# Sequence Changes in a Nanobody against a DUF1330 Domain-Containing Protein

The target is a bacterial DUF1330 domain-containing protein.

Target sequence: MTAYIISRVSISDRQAMTGYMADAPESVHAYGGEYLVRTGDITALEGDAAYERVVVVKFPDRDKALAWYHSDEYRALRDVRWRSAEAHIICVPGEEG

Starting nanobody, with residues numbered sequentially: QVQLQESGGGLVQAGGSLRLSCAASGNDFSKSLLGWYRQAPGKERELVASIRSRGKAVYADSVKGRFTISRDNAKNTVYLQMNSLKPEDTAVYYCAAYWPSYSGDGGYYYDYTKYWGQGTQVTVSS

A model of the two together, with the target as the first chain:
């Protein structure tokens, strides 16, 4: 079953985040992930739209999404993001087709 | 611009082996993420294995321990060694590459262009 990683991100240190953003896509693709959304163009409809960017990545299944997130190579990148941005990240299943 | 050409497919009995090759044209092969995907009739194309520019490989669970992806940057070639083949491995196998390109949109990240080969048929008889 297809899985999605949905991230809402506010960047506090843009220079540090540049390294993360340059290197993270290869790690995503290596685990079969594909970007569906990567944007700062956000229209707030309800609630506080405090986040600067939204990222949605589609993975073949939940196991691949979690394997990517917990991989040693992503862990190093995640440490950079933790110091350079505030993010709320979830993994959710897709609809069955 | 980038062209990918697979070879090495064919008919093999269950338990047998095949080695697929994919030759790539273009610069920056050593910086690309390479992979093999497969598509069986009536199914979606699925990742079989990928190999990062620095050599770390990721495998689908169904092929772990049986298949090995490798790359030869001097020959601009990626390989898939397929051992202990099963009828369920029957599919068209596609070479794929995520080739680096510079982003023109604000410069936040390295962008990648995805390229596909034409595919090579692997048929495993019981």
């Amino acid at each position: 079953m297809t899985a999605y990683i949905i991230s809402r991100v506010s960047i506090s240190d843009r220079q540090a985040m540049t390294g993360y953003m340059a290197d993270a896509p290869e790690s995503v693709h290596a685990y079969g992930g594909e970007y569906l959304v990567r944007t700062g163009d956000i229209t707030a409809l309800e609630g506080d739209a405090a986040y600067e960017r939204v990222v949605v990545v589609k993975f073949p299944d939940r196991d691949k999404a979690l394997a990517w997130y917990h991989s040693d190579e992503y862990r190093a990148l995640r440490d950079v993001r933790w110091r350079s941005a505030e993010a709320h990240i979830i993994c959710v299943p897709g609809e069955e087709g | 611009q980038v062209q990918l050409q697979e070879s090495g497919g064919g008919l093999v009995q269950a338990g047998g082996s095949l080695r697929l090759s994919c030759a790539a044209s273009g610069n920056d092969f050593s910086k690309s993420l390479l992979g093999w995907y497969r598509q069986a009739p009536g199914k979606e194309r699925e990742l079989v294995a990928s190999i990062r520019s620095r050599g770390k490989a990721v495998y689908a669970d169904s092929v772990k321990g049986r298949f090995t992806i490798s790359r030869d940057n001097a020959k601009n070639t990626v390989y898939l060694q397929m051992n202990s083949l099963k009828p369920e491995d029957t599919a068209v196998y596609y070479c794929a590459a995520y080739w680096p390109s510079y982003s023109g949109d604000g410069g936040y990240y390295y962008d990648y262009t995805k390229y596909w080969g034409q595919g090579t048929q692997v048929t495993v008889s019981s």

Every structure and every binding outcome below is computed; none has been measured.

## 1. L33P + Y110V

The first mutant combines two swaps in the binder. L33, in CDR1, packs against H29 and A30 of the target, while Y110, in CDR3, packs against A22. Consider L33P + Y110V: relative to the starting design, the predicted affinity of this binder for the target is lowered. The starting design therefore remains the baseline. The model finds no dependable placement for the mutant, so no new contacts can be described. Both replacements offer less side-chain surface than the originals, which may weaken the packing, but the pair does not show which swap matters more.

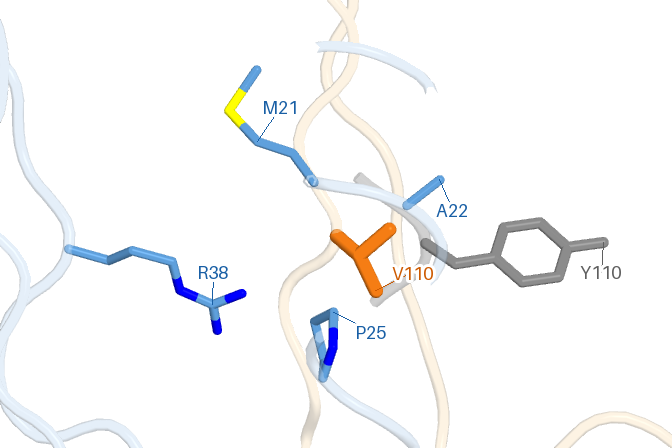
Close-up of Y110V, with the old side chain in gray, the new one in orange and target residues M21, A22, P25 and R38 in blue. In every panel, a dashed line is a polar contact in that particular model; some don't hold up in repeat predictions, and the text doesn't count them.

## 2. S32E + K114L

S32, in CDR1, has only marginal contact with the target's E26. K114, near the end of CDR3, forms a salt bridge with the target's E34. Predicted affinity for the S32E + K114L variant goes down, and the baseline is unchanged. The mutant's binding mode is not resolved with confidence. A plausible reason is electrostatic: leucine cannot pair with E34, and E32 adds a negative charge in the neighbourhood of E26. The two effects cannot be separated here.

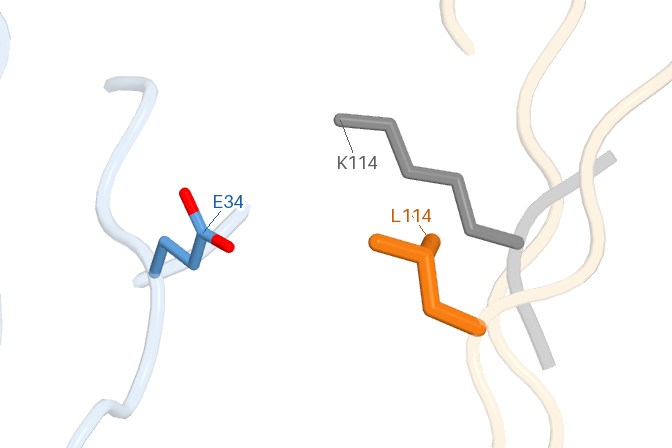
Close-up of K114L, with target residue E34 drawn.

## 3. Y112K

This mutant carries a single swap in CDR3, where Y112 packs against P25 of the target. If the binder is edited by Y112K, it is predicted to bind the target less strongly, so the baseline stands. No reliable arrangement emerges for K112. The likely cost is the aromatic surface facing the proline, since lysine replaces it with a flexible, charged chain.

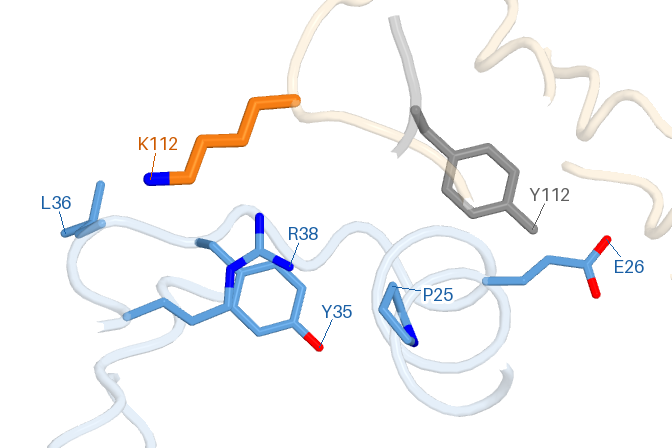
Close-up of Y112K, laid onto the earlier design's pose, with target residues P25, E26, Y35, L36 and R38 drawn.

## 4. P100H + Y102P

Both swaps lie in CDR3, and neither P100 nor Y102 has a steady contact with the target in the baseline. Here is the takeaway for P100H + Y102P: predicted binding improves, and this mutant becomes the new baseline.

H100 now packs against E26 and hydrogen-bonds to H29, whereas P102 still has no steady target contact. Elsewhere, K56 adds packing to its salt bridge with E73, the backbone of Y59 hydrogen-bonds to K64, and Y109 packs against R53. In exchange, R52 loses its packing on S27, and S53 loses its hydrogen bonds to E26. Histidine's polar ring probably contributes through its new contacts, though a separate effect of P102 on the loop cannot be excluded.

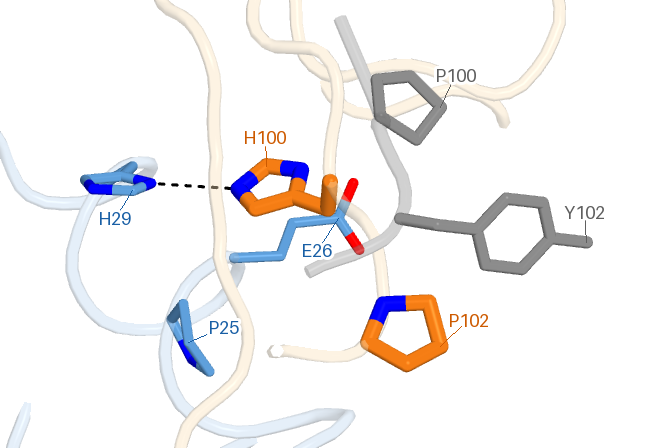
Close-up of P100H and Y102P, with target residues P25, E26 and H29 drawn.

## 5. L33A + H100P

In the new baseline, L33 packs against E26, H29 and A30 of the target, and H100 packs against E26 while hydrogen-bonding to H29. This mutant replaces both. Entry L33A + H100P, predicted effect: strongly unfavorable for binding. The baseline is kept.

The model does not settle on a trustworthy complex. Alanine retains little of leucine's greasy surface, and proline has no side-chain group with which to replace histidine's hydrogen bond. Either loss may contribute to the result, and their shares are unknown.

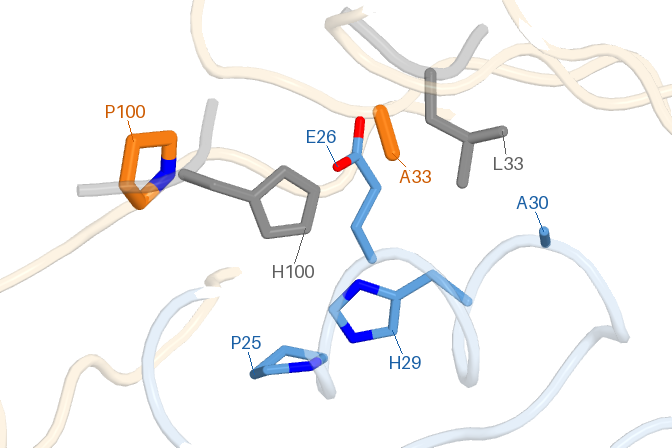
Close-up of L33A and H100P, with target residues P25, E26, H29 and A30 drawn.

## 6. L33E

Here L33 is changed alone, from the same packed position against the target's E26, H29 and A30. L33E likely disfavors complex formation, and the predicted loss is large. The baseline is not replaced.

No confident position is available for E33. The swap exchanges a greasy side chain for a negatively charged one close to the target's own E26, so lost packing and charge repulsion are both reasonable explanations.

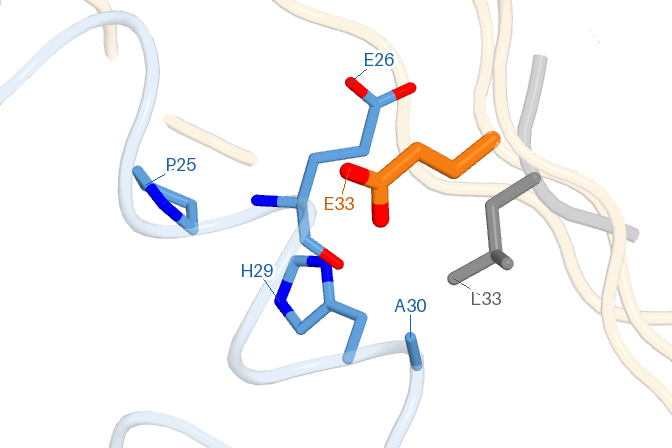
Close-up of L33E, with target residues P25, E26, H29 and A30 drawn.

## 7. H100L + G107P

H100 contributes packing on E26 and a hydrogen bond to H29. G107, further along CDR3, lies at the edge of contact with T18 and M21 of the target. Consider H100L + G107P: relative to the baseline, the affinity of this binder for the target is predicted to be much lower. The baseline remains in place.

The predicted placement is too uncertain to yield new contacts. Leucine cannot make histidine's side-chain hydrogen bond, and proline in place of glycine may restrict the loop, but the combination leaves the main cause open.

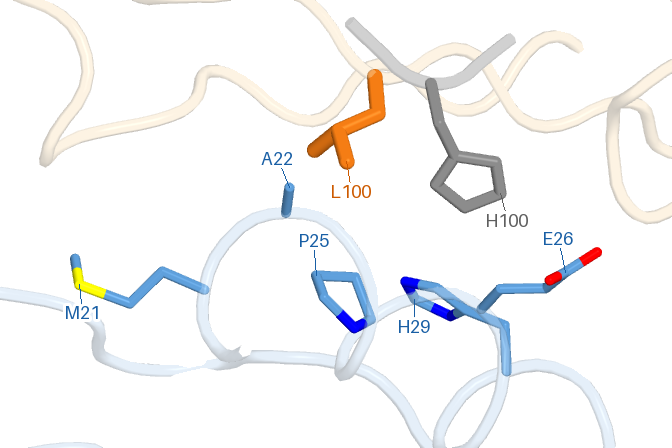
Close-up of H100L, with target residues M21, A22, P25, E26 and H29 drawn.

## 8. R52F + Y108F + K114R

This mutant makes three swaps. R52, in CDR2, packs against E26, A30 and E73 and forms salt bridges with both glutamates. Y108 packs against I11, R14 and R53 and hydrogen-bonds to R14. K114 packs against E34 and forms a salt bridge with it. Predicted affinity for the R52F + Y108F + K114R variant goes up, and it is carried forward as the baseline.

F52 packs against E26, S27, A30 and E73. F108 gives up the hydrogen bond but packs against I11, R14, M17 and M21, and R114 preserves the salt bridge with E34. Y98 loses its hydrogen bond to E34. The added aromatic, greasy surface may outweigh the lost polar contacts, although the benefit cannot be assigned to one swap.

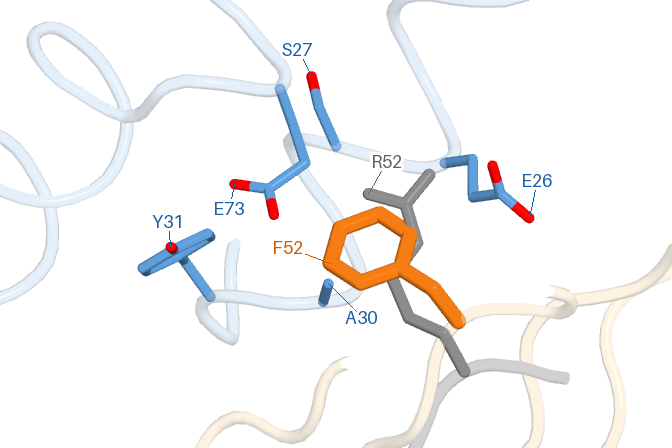
Close-up of R52F, with target residues E26, S27, A30, Y31 and E73 drawn.

## 9. S50M

S50, in CDR2, packs against A30, and its side chain hydrogen-bonds to that residue's backbone. If this binder is edited by S50M, it is predicted to bind the target far less strongly. The baseline is retained.

The mutant's complex is not modelled with confidence. Methionine is larger than serine and lacks its hydroxyl group, so crowding, the lost hydrogen bond, or both may explain the decline.

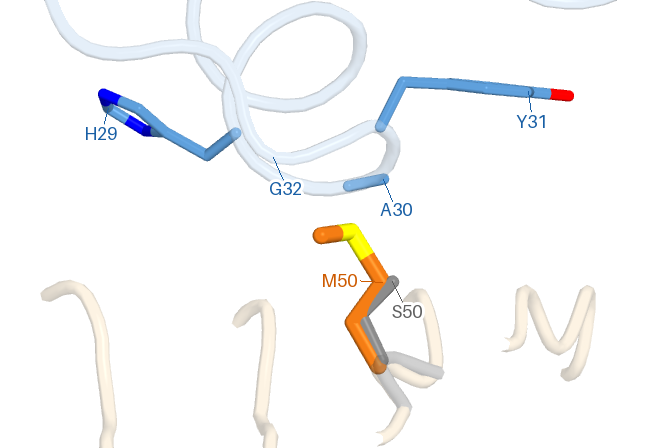
Close-up of S50M, laid onto the earlier design's pose, with target residues H29, A30, Y31 and G32 drawn.

## 10. Y110S

Y110 packs against the target's A22, and its backbone hydrogen-bonds to R38. This mutant tests serine at the position. Here is the takeaway for Y110S: predicted binding deteriorates, and the baseline does not change.

The binder adopts a different pose, in which S110 has no steady contact with the target. Serine is much smaller than tyrosine and has no aromatic ring, so lost packing surface is a likely contributor.

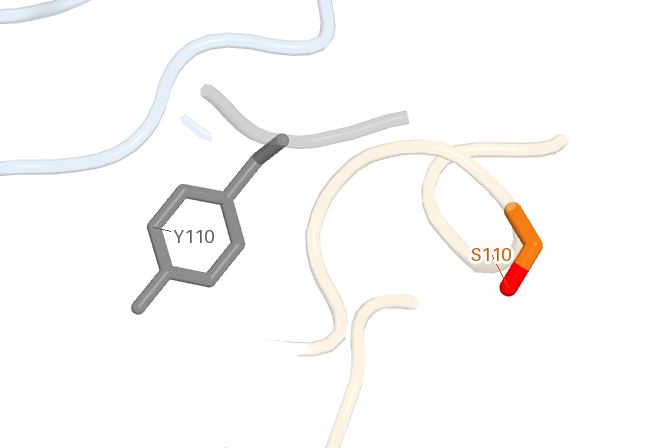
Close-up of Y110S, with the old binder laid onto the new pose and no target residue close enough to be drawn.

## 11. S50F + Y109W

S50 again starts with its packing on A30 and its side-chain hydrogen bond to the A30 backbone. Y109 packs against M21 and R53. Entry S50F + Y109W, predicted effect: highly unfavorable for binding. The baseline is unchanged.

The pose shifts. F50 is left with only slight contact with H29 and A30, while W109 packs against M21, R38 and R53. F108 also loses its packing on M17. Phenylalanine probably fits poorly where the small, polar serine sat, but this pair does not isolate the effect of tryptophan.

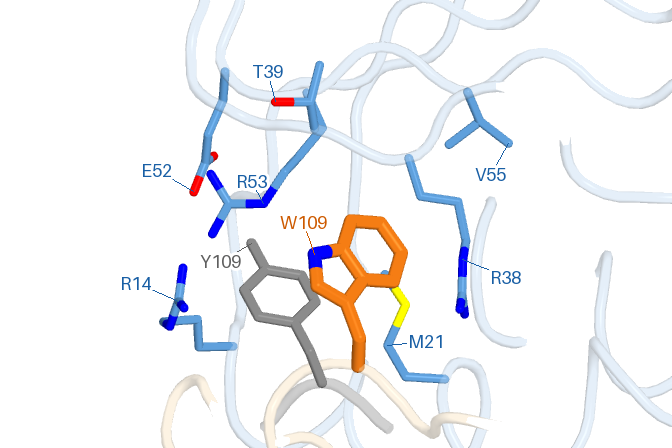
Close-up of Y109W, with target residues R14, M21, R38, T39, E52, R53 and V55 drawn.

## 12. G106D

G106, in CDR3, has no steady contact with the target. G106D likely favors complex formation, according to the prediction, and the mutant becomes the baseline.

D106 forms a salt bridge with R14 of the target. Opposite charges offer a direct explanation: the swap places a negative group within reach of a positive one where glycine had no side chain to contribute.

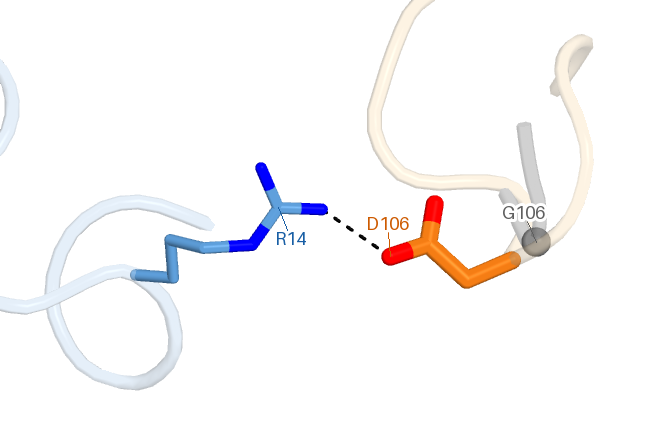
Close-up of G106D, with target residue R14 drawn.

## 13. F108L

F108 packs against I11, R14, M17 and M21 of the target. Consider F108L: relative to the baseline, the predicted affinity of this binder for the target is lowered. The baseline therefore stays as it was.

L108 keeps its packing only on R14. The Y110 backbone loses its hydrogen bond to R38, and Y112 no longer packs against Y35. Leucine is greasy but smaller than phenylalanine and not aromatic, so it probably covers this part of the target less well.

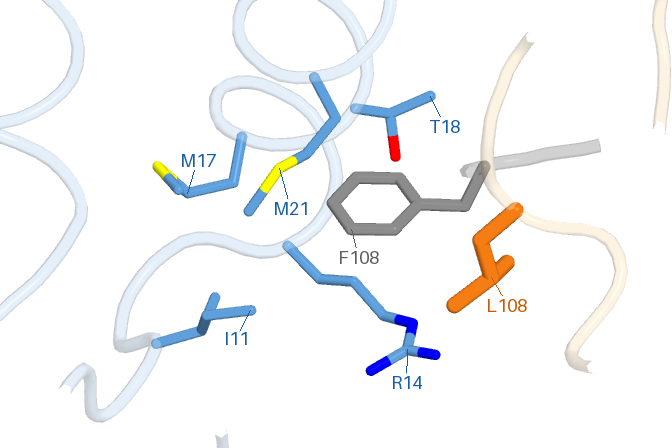
Close-up of F108L, with target residues I11, R14, M17, T18 and M21 drawn.

## 14. S53R

In the baseline, S53, in CDR2, makes only fringe contact with E26. Predicted affinity for the S53R variant goes up, and this mutant is adopted as the baseline.

R53 of the binder forms salt bridges with D23 and E26, packs against E26, and makes a backbone hydrogen bond to E26. H100 gains packing on P25, while Y112 loses its own packing there. The new positive charge suits the two acidic target residues, which likely accounts for at least part of the gain.

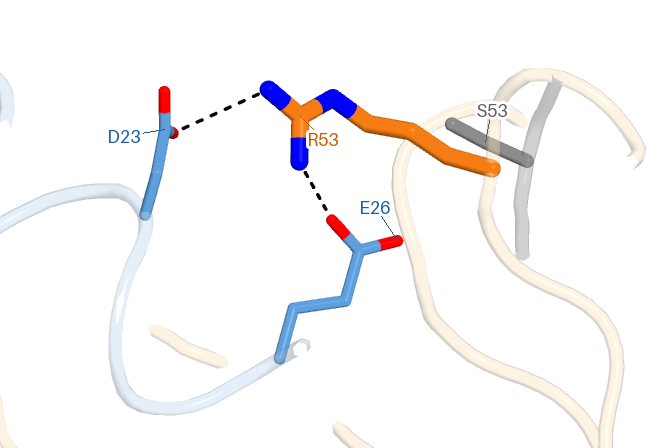
Close-up of S53R, with target residues D23 and E26 drawn.

## 15. F52L + H100P + R114K

F52 packs against E26, S27, A30, Y31 and E73. H100 packs against P25, E26 and H29 and hydrogen-bonds to H29, while R114 forms a salt bridge with E34. If the binder is edited by F52L + H100P + R114K, it is predicted to bind the target less strongly, and the baseline is kept.

L52 retains packing on E26, A30 and E73 but not on S27 or Y31. P100 has no steady target contact, whereas K114 preserves the salt bridge. Y112 gains packing on P25 and E26 and a side-chain hydrogen bond to the A22 backbone, yet the overall prediction is still worse. Reduced contact at positions 52 and 100 may explain this, without showing which matters more.

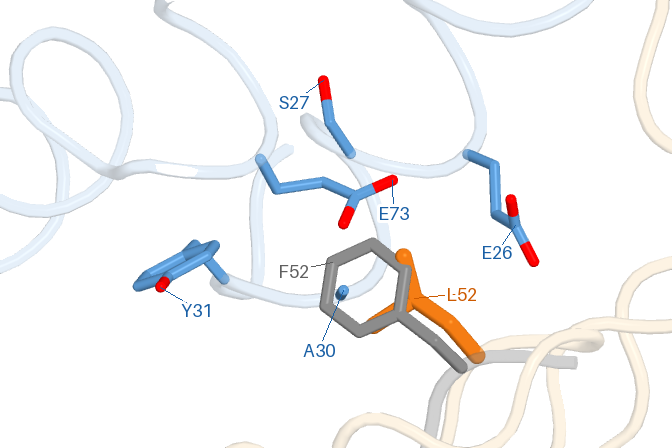
Close-up of F52L, with target residues E26, S27, A30, Y31 and E73 drawn.

## 16. G104Y

G104, in CDR3, has no steady contact with the target. Here is the takeaway for G104Y: predicted binding deteriorates, and the baseline is not replaced.

Y104 makes no steady target contact either. Other contacts rearrange: the L33 backbone hydrogen-bonds to E26, the binder's E44 forms a salt bridge with K58, and L47 packs against G32. F52 loses its packing on E26 and S27, and R53 loses its salt bridge with D23. The bulky tyrosine may disturb the loop, but the contacts do not settle the cause.

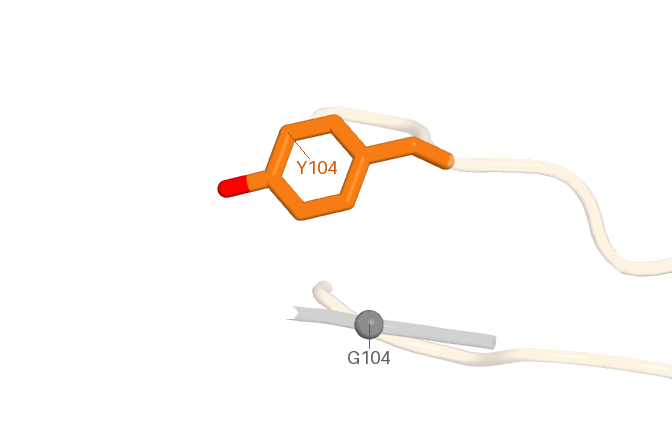
Close-up of G104Y, with the old binder laid onto the new pose and no target residue close enough to be drawn.

## The overall best design

The best design overall is the S53R mutant, which also carries P100H, Y102P, R52F, Y108F, K114R and G106D. Its predicted binding is far better than that of the starting nanobody.

Final nanobody sequence: QVQLQESGGGLVQAGGSLRLSCAASGNDFSKSLLGWYRQAPGKERELVASIFRRGKAVYADSVKGRFTISRDNAKNTVYLQMNSLKPEDTAVYYCAAYWHSPSGDDGFYYDYTRYWGQGTQVTVSS

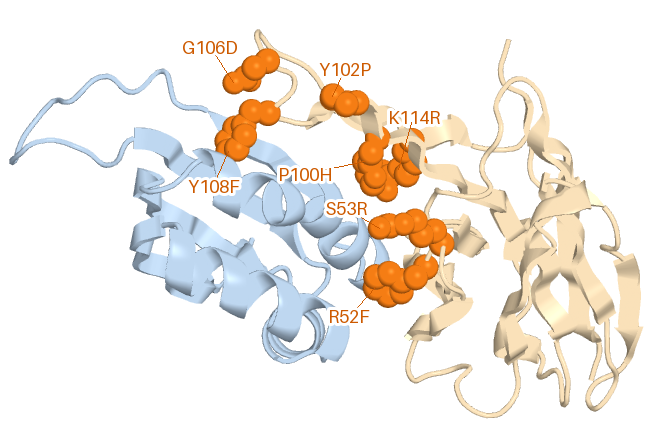
The whole final complex, with the target in pale blue, the binder in pale orange and the side chains that differ from the start as orange spheres.

## What this target wants from a binder

The predictions favor a compact, greasy residue at binder position 33, against E26, H29 and A30. Leucine is the best choice tried; glutamate alone is strongly unfavorable, and the mutants with alanine or proline also lose, though each carries a second swap. Position 50 favors a small, polar serine beside A30. Methionine alone is strongly unfavorable, and phenylalanine fails in combination with Y109W.

Aromatic side chains suit several positions. F108 is clearly preferred to leucine against I11, R14, M17 and M21. Y110 is preferred to serine near M21 and A22, and Y112 to lysine in the setting tested. F52 covers E26, S27, A30, Y31 and E73 in the best design, but its advantage over arginine or leucine is not isolated from accompanying swaps.

Charge should complement the target's. The clearest cases are D106 facing R14 and R53 facing D23 and E26, both supported by single swaps. A positive residue at position 114 matches E34; arginine and lysine both keep that salt bridge, so their ranking remains open. K56 likewise pairs with E73. H100 combines packing on P25, E26 and H29 with a hydrogen bond to H29, and every mutant that removes it is predicted to be worse, but always alongside other swaps.

The predictions advise against negative charge near E26, bulk at position 50, and loss of aromatic surface at positions 108 and 110. They also caution against a bulky residue at position 104: even without steady target contact, a loop residue can affect the predicted complex.